# Reading the interface between a minibinder and NmtR

The target was NmtR, a helix-turn-helix transcriptional regulator. The site lay mainly on two of its helical stretches and nearby loops, and the binder was a 67-residue, three-helix miniprotein.

Target sequence: MGHGVEGRNRPSAPLDSQAAAQVASTLQALATPSRLMILTQLRNGPLPVTDLAEAIGMEQSAVSHQLRVLRNLGLVVGDRAGRSIVYSLYDTHVAQLLDEAIYHSEHLHLGLSDRHPSAG

Starting binder: SDRIYAILAAAIRFAIKALELERRGVKGFDEKREKFIEKAVSLLQEGDLTPEELWDKAFEAAREILS

Predicted starting complex, target first:
Amino acid sequence: MGHGVEGRNRPSAPLDSQAAAQVASTLQALATPSRLMILTQLRNGPLPVTDLAEAIGMEQSAVSHQLRVLRNLGLVVGDRAGRSIVYSLYDTHVAQLLDEAIYHSEHLHLGLSDRHPSAG
Amino acid sequence: SDRIYAILAAAIRFAIKALELERRGVKGFDEKREKFIEKAVSLLQEGDLTPEELWDKAFEAAREILS
Repeated sequence: MGHGVEGRNRPSAPLDSQAAAQVASTLQALATPSRLMILTQLRNGPLPVTDLAEAIGMEQSAVSHQLRVLRNLGLVVGDRAGRSIVYSLYDTHVAQLLDEAIYHSEHLHLGLSDRHPSAG
Repeated sequence: SDRIYAILAAAIRFAIKALELERRGVKGFDEKREKFIEKAVSLLQEGDLTPEELWDKAFEAAREILS
């Protein structure tokens, strides 16, 4: 029999392999400049593929492919508007993540060196 | 979770720096991105790191990989 094959307890295993794979997929999307450019354009408001492609200088088919990946990851949502799909950020949490990450170093330069521990 | 949030924020910083380098003609980011992601996931799986420590280590990893 197993002879304690599973005898070692894992004292701190925060993620199983499925959760780790999910996080890795989201990290890959967020660490990709073209996908980040799409997300930052959508931070400014909902846009169809044609407007996104124009704004970031990519072909529509390439932007469409990137949007499918982002939608599958829960970062964007598409809503039908007639014959077009209008994309937006999935929710305010995605918008907040973008804002915090983009302005984190600016916030640190302007505020964090003088920050008081008022929260939490 | 705040720990996952910290790692995702570091990934966005990676993309910002990579975009700056791409605009200057630097190439080869697929391998560098893979290295960053492997490191970021490894850091997240270290259960004793706080969100601040995760951010600091992941941001340092991104900077070093892209340097």

All structures and binding effects here were predicted by computer, and none is an experimental finding. Each round mutated the best binder so far, called the template.

## The target's Leu27 patch and binder helix 3

Round 1 combined I7Y and L8F in helix 1. Binder Ile7 had rested on target Leu27, and Leu8 on target Thr26, Leu27, Leu30 and Leu97. Predicted affinity was severely compromised. Phe8 kept the same partners, but Tyr7 only grazed Leu27, and binder Glu22 lost contact with target Pro33. The rings may have been too bulky for this patch, though either could have been responsible.

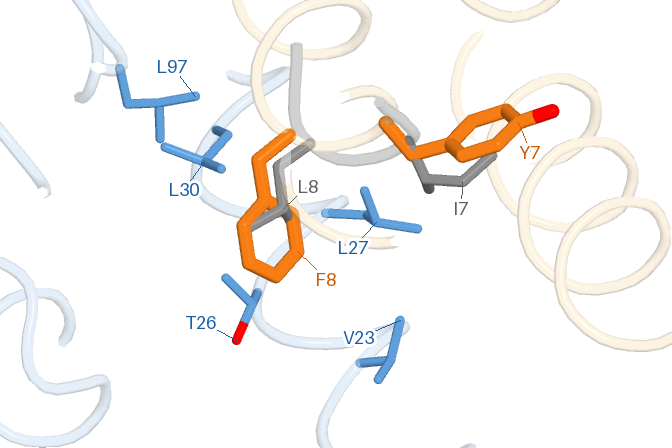
I7Y and L8F near target Thr26, Leu27, Leu30 and Leu97, with old side chains gray, new ones orange and target residues blue. Only one of the repeated predictions is pictured each time, with dashes for its possible hydrogen bonds; the text goes by what most predictions agree on, which may be fewer bonds.

Round 2 made E60A in helix 3, where the glutamate had no steady hold on the target. In silico, affinity improved, and this variant became the template. Ala60 made no lasting contact either, and binder Glu22 slipped from target Pro33. The contacts did not explain the gain, although alanine's preference for helices may have helped.

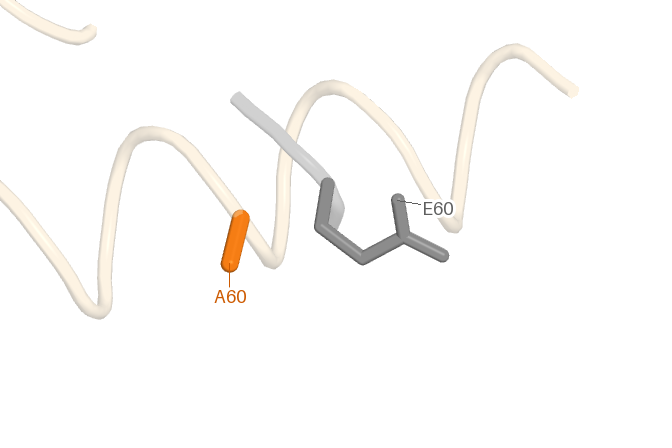
E60A, with no target residue close enough to be drawn.

## Helix 1 along the target's Ala31 and Pro33

Round 3 altered the binder by A15S, at an alanine nestled against target Ala31 and Leu36. Its predicted grip was greatly loosened. Ser15 kept both contacts and hydrogen-bonded to the target backbone at Leu30, Ala31 and Thr32. Burying a hydroxyl means stripping away its water, and the new bonds may not have repaid that cost here.

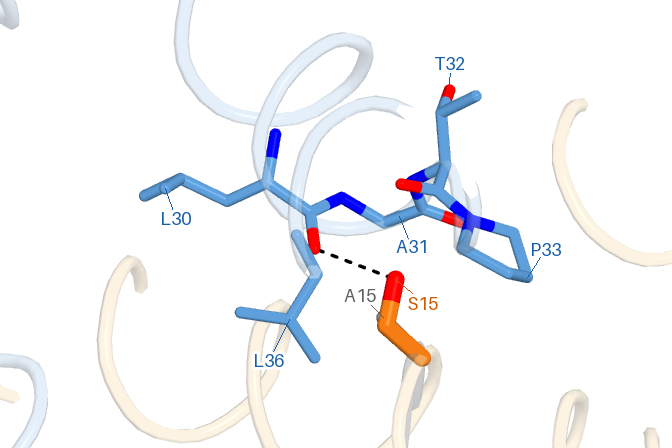
A15S beside target Leu30, Ala31, Thr32, Pro33 and Leu36.

Round 4 brought R13H, F14E and I37A. Binder Arg13 had hydrogen-bonded to the backbone of target Ala101, Phe14 had covered target Ala31, and Ile37 had lain against target Ala24, Leu27 and Gln28. The binder bearing all three fell far short of the template in the predictions. No reliable complex emerged. Losing nonpolar surface on two helices was a plausible cause, but the mutations could not be separated.

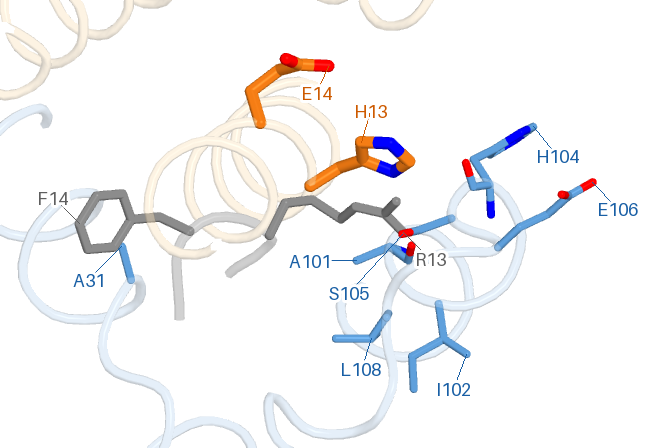
R13H and F14E near target Ala31, Ala101, Ile102, His104 and Ser105.

Round 5 tested A11E alone, at an alanine enclosed by target Leu27, Leu30 and Ala31. Relative to the template, it made a much poorer predicted binder. The model could not place it with confidence, probably because a long, charged side chain did not fit that tight, greasy space.

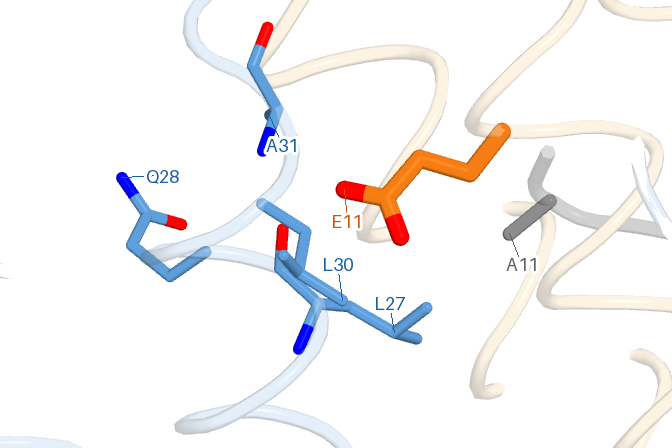
A11E among target Leu27, Gln28, Leu30 and Ala31.

Round 6 paired L19N with E22Y. Binder Leu19 had touched target Pro33 and Met37, while Glu22 only brushed Pro33. Carrying both, the binder was expected to be far weaker than the template. The pose shifted: Asn19 kept Pro33 but lost Met37, Tyr22 found no steady partner, and binder Gln45 reached target Leu15. The rearrangement may have mattered more than any single lost contact.

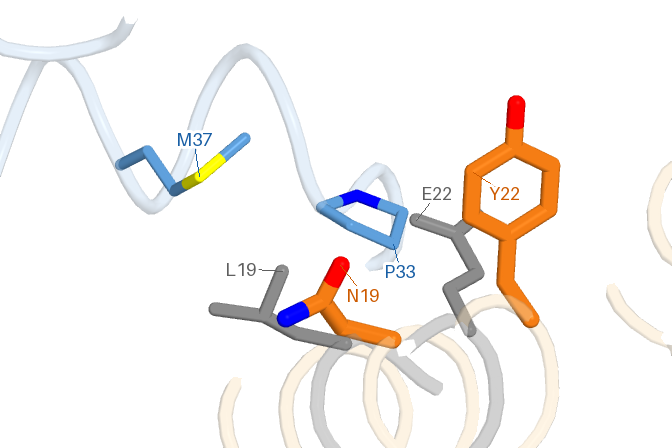
L19N and E22Y near target Pro33 and Met37.

## Helix 2 and the neighboring helices

Round 7 made E34Q in helix 2, at a glutamate that skimmed target Gln28. Predicted affinity was essentially unaltered, and the template stayed. Gln34 had no persistent contact, suggesting that this peripheral charge mattered little.

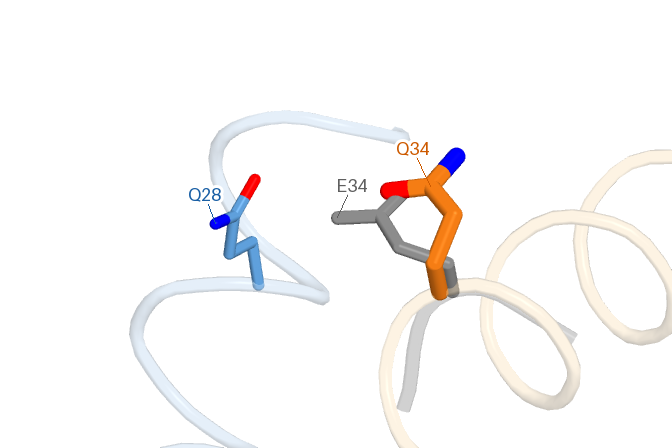
E34Q near target Gln28.

Round 8 combined R13A, A15R and R63L. Binder Arg13 had bonded to the backbone of target Ala101, Ala15 had sat against target Ala31 and Leu36, and Arg63 had only just reached target His109. Computed affinity declined steeply relative to the template. No trustworthy binding mode remained. Arginine in an alanine-sized space was a natural suspect, though it was not tested alone.

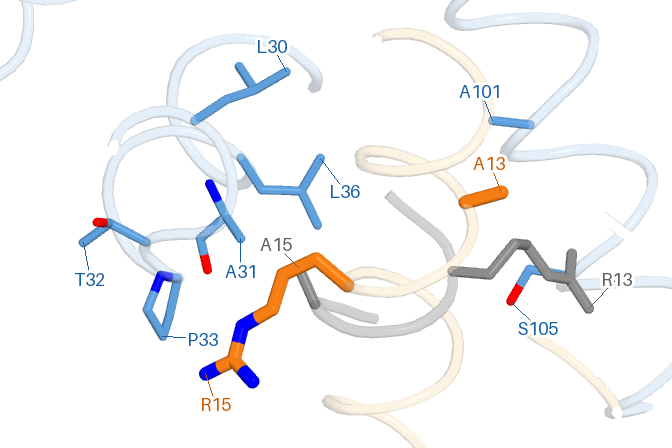
R13A and A15R near target Ala31, Leu36, Ala101 and Ser105.

Round 9 altered the binder by A15M, R33I and L44Q. Ala15 had faced target Ala31 and Leu36, Arg33 had leaned on target Ala31, and Leu44 had covered target Leu15 and Val23. The modelled grip was drastically loosened. With no dependable pose to inspect, crowding at position 15, loss of the arginine and a polar residue on a hydrophobic patch were all possible causes.

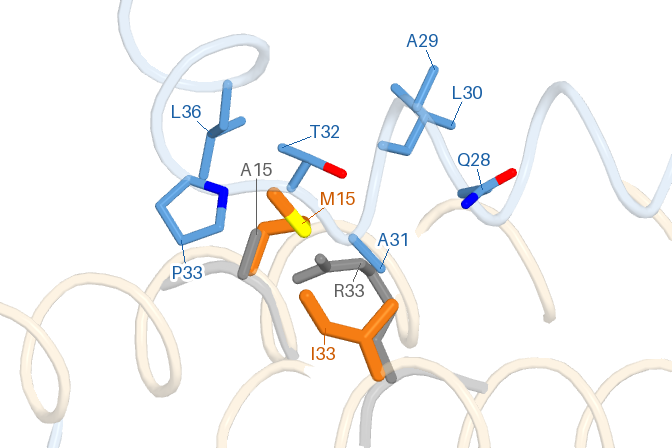
A15M and R33I laid onto the earlier design's pose, near target Gln28, Ala31, Thr32 and Leu36.

## Helix 1 between the target's Leu30 and Leu97

Round 10 paired L8M with L19G. Binder Leu8 had contacted target Thr26, Leu27, Leu30 and Leu97, and Leu19 had contacted target Pro33 and Met37. The binder bearing both was predicted to outperform the template and replaced it. Met8 kept all its predecessor's partners except Leu27, while Gly19 hardly reached Pro33. Flexible methionine or the removal of bulk at position 19 may have eased the fit, but the contacts alone did not explain the gain.

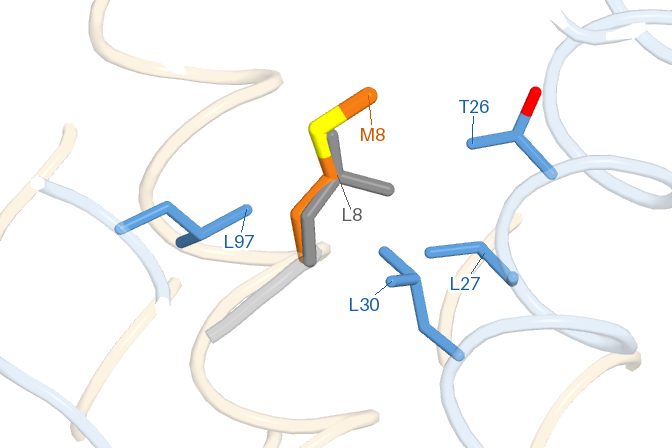
L8M among target Thr26, Leu27, Leu30 and Leu97.

Round 11 tried A15S on the new template, where the alanine touched target Ala31, Pro33 and Leu36. The mutation made a poorer predicted binder, though less drastically than before. Ser15 bonded to the backbone of target Leu30 and Thr32 but kept only Ala31 as a packing partner, while binder Tyr5 gained contact with target Glu100. Again, the hydrogen bonds apparently did not cover the cost of burying a hydroxyl.

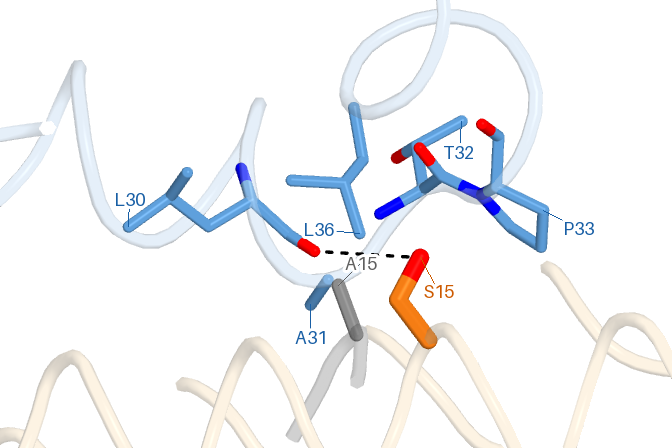
A15S near target Leu30, Ala31, Thr32, Pro33 and Leu36.

Round 12 combined M8I and A9E. Binder Met8 had lain against target Thr26, Leu30 and Leu97, and Ala9 had grazed target Leu97 and Ala101. Carrying these, the binder was predicted to be much weaker than the template. Its placement became uncertain. Branched isoleucine may have fitted badly, or Glu9 may have been repelled by target Glu100.

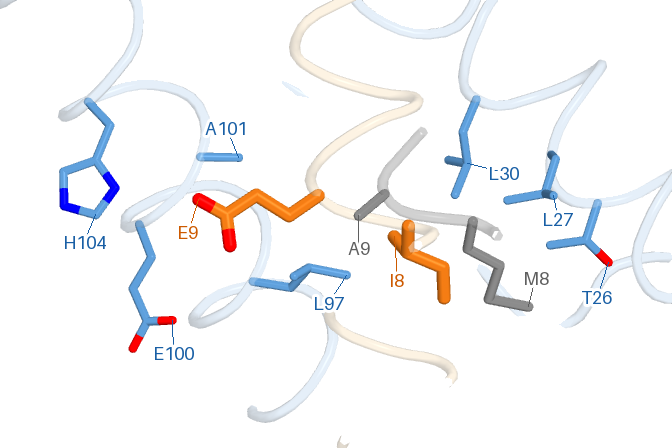
M8I and A9E near target Leu30, Leu97, Glu100 and Ala101.

Round 13 made Y5M, at a tyrosine resting on target Leu97. Predicted affinity was compromised. Met5 touched target Leu97, Glu100 and Ala101, but the pose moved. Binder Ile12, Arg13 and Arg33 gained target Ile102, His109 and Thr32, respectively, while binder Met8, Ala11 and Ile12 lost target Leu97, Leu27 and Leu30. The tyrosine had probably helped keep helix 1 seated on those leucines.

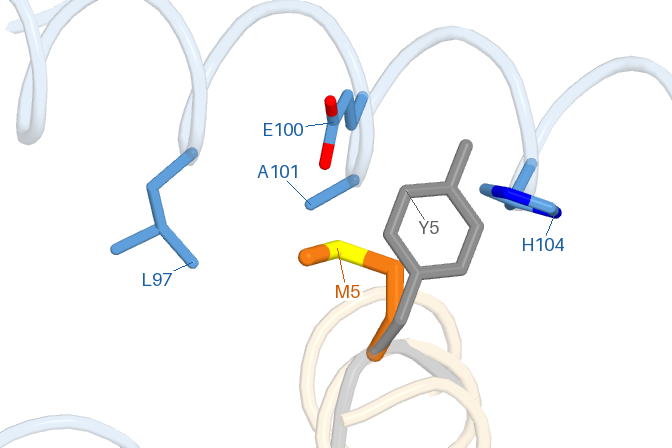
Y5M near target Leu97, Glu100, Ala101 and His104, with the old binder laid onto the new pose.

## Around the target's Ala31 and Glu100

Round 14 tested R33Y, where the binder's arginine lay against target Ala31. In silico, affinity fell far below the template's. No convincing complex was found. Arginine had hydrogen-bonded to the Ala31 backbone and to target Thr32 in the starting model, and a rigid ring probably could not match its reach and flexibility.

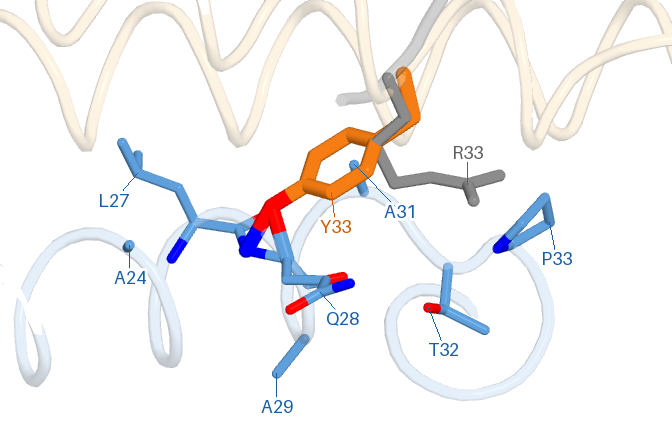
R33Y near target Gln28, Ala31, Thr32 and Pro33.

Round 15 altered the binder by M8P, R13T and L44F. Met8 had touched target Thr26, Leu30 and Leu97, Arg13 had touched target Ser105, and Leu44 had touched target Leu15 and Val23. The computed grip was sharply loosened. The model settled on no clear pose. Proline may have disrupted helix 1, although the other mutations could also have contributed.

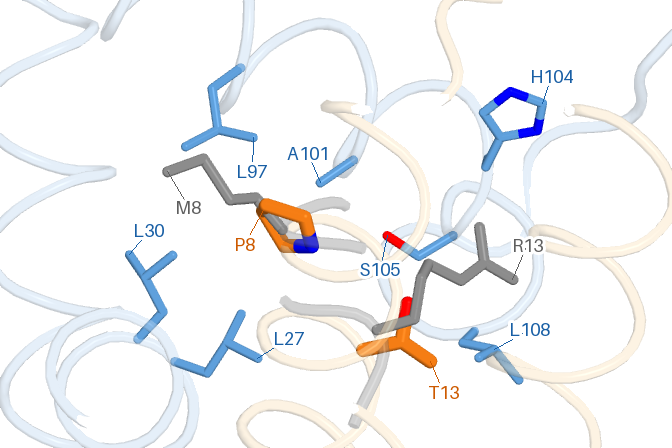
M8P and R13T near target Leu30, Leu97, His104 and Ser105.

Round 16 combined A9K, A15S and I37V. Binder Ala9 had been in faint contact with target Leu97 and Ala101, Ala15 had met target Ala31, Pro33 and Leu36, and Ile37 had met target Ala24, Leu27 and Gln28. The binder bearing all three outperformed the template in the predictions and was kept.

Lys9 formed a salt bridge with target Glu100 and leaned on Ala101. Ser15 bonded to the Leu30 and Thr32 backbone while touching Ala31 and Leu36, and Val37 kept the isoleucine's partners. Binder Tyr5 gained packing against Glu100 and hydrogen bonds to it and the Leu97 backbone, while binder Ala11 lost target Ala31. The polar network at Glu100 was a plausible source of the gain, but no mutation was isolated. Having hurt twice alone, Ser15 may have been merely tolerated, or useful only in this company.

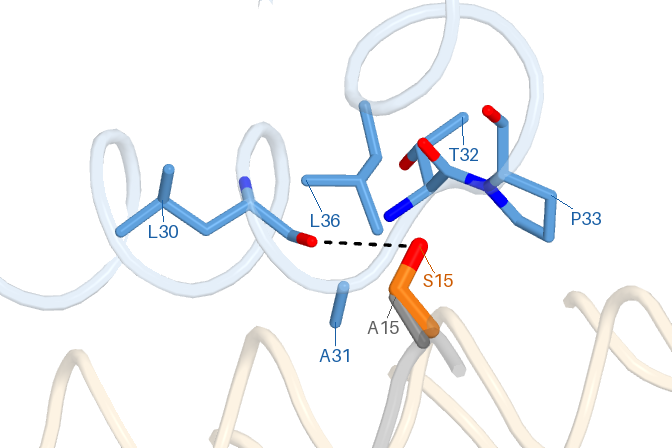
A15S with target Leu30, Ala31, Thr32, Pro33 and Leu36.

## The whole interface

The best design overall came from round 16 and carried L8M, A9K, A15S, L19G, I37V and E60A. It was predicted to bind far better than the starting binder, with a confidently modelled interface.

Final binder: SDRIYAIMKAAIRFSIKAGELERRGVKGFDEKREKFVEKAVSLLQEGDLTPEELWDKAFAAAREILS

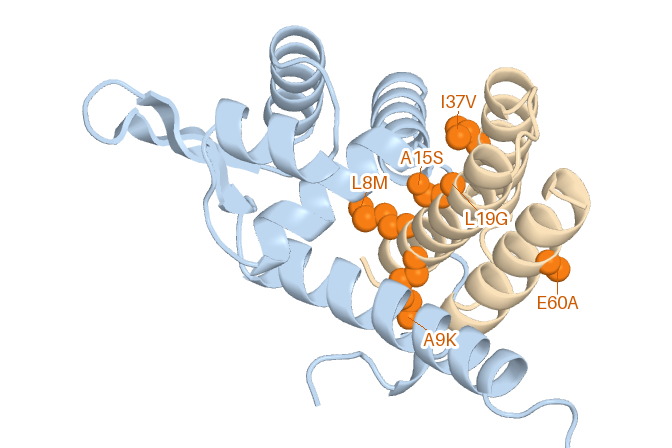
The final complex, with the target pale blue, the binder pale orange and side chains that differ from the start as orange spheres.

The predictions favored a snug hydrophobic center, with binder Ile7, Met8, Ala11 and the never-mutated Ile12 covering target Leu27, Leu30, Leu36, Leu97 and Leu98. Binder Phe14 lay on target Ala31. On helix 2, aliphatic side chains at positions 37, 41 and 44 covered the target surface from Leu15 to Gln28. Binder positions 11 and 15 appeared to need small residues, with serine at 15 appearing in an improved design only alongside other mutations.

Around that center, the models favored binder Tyr5 and Lys9 facing target Glu100, Arg33 reaching target Ala31 and Thr32, and Arg13 beside target His104 and Ser105. They argued against glutamate at binder position 11, tyrosine at 33 and methionine at 5. Less certainly, since these came only in combinations, they disfavored paired aromatics at 7 and 8, proline in helix 1, an acid at 9 and bulk at 15.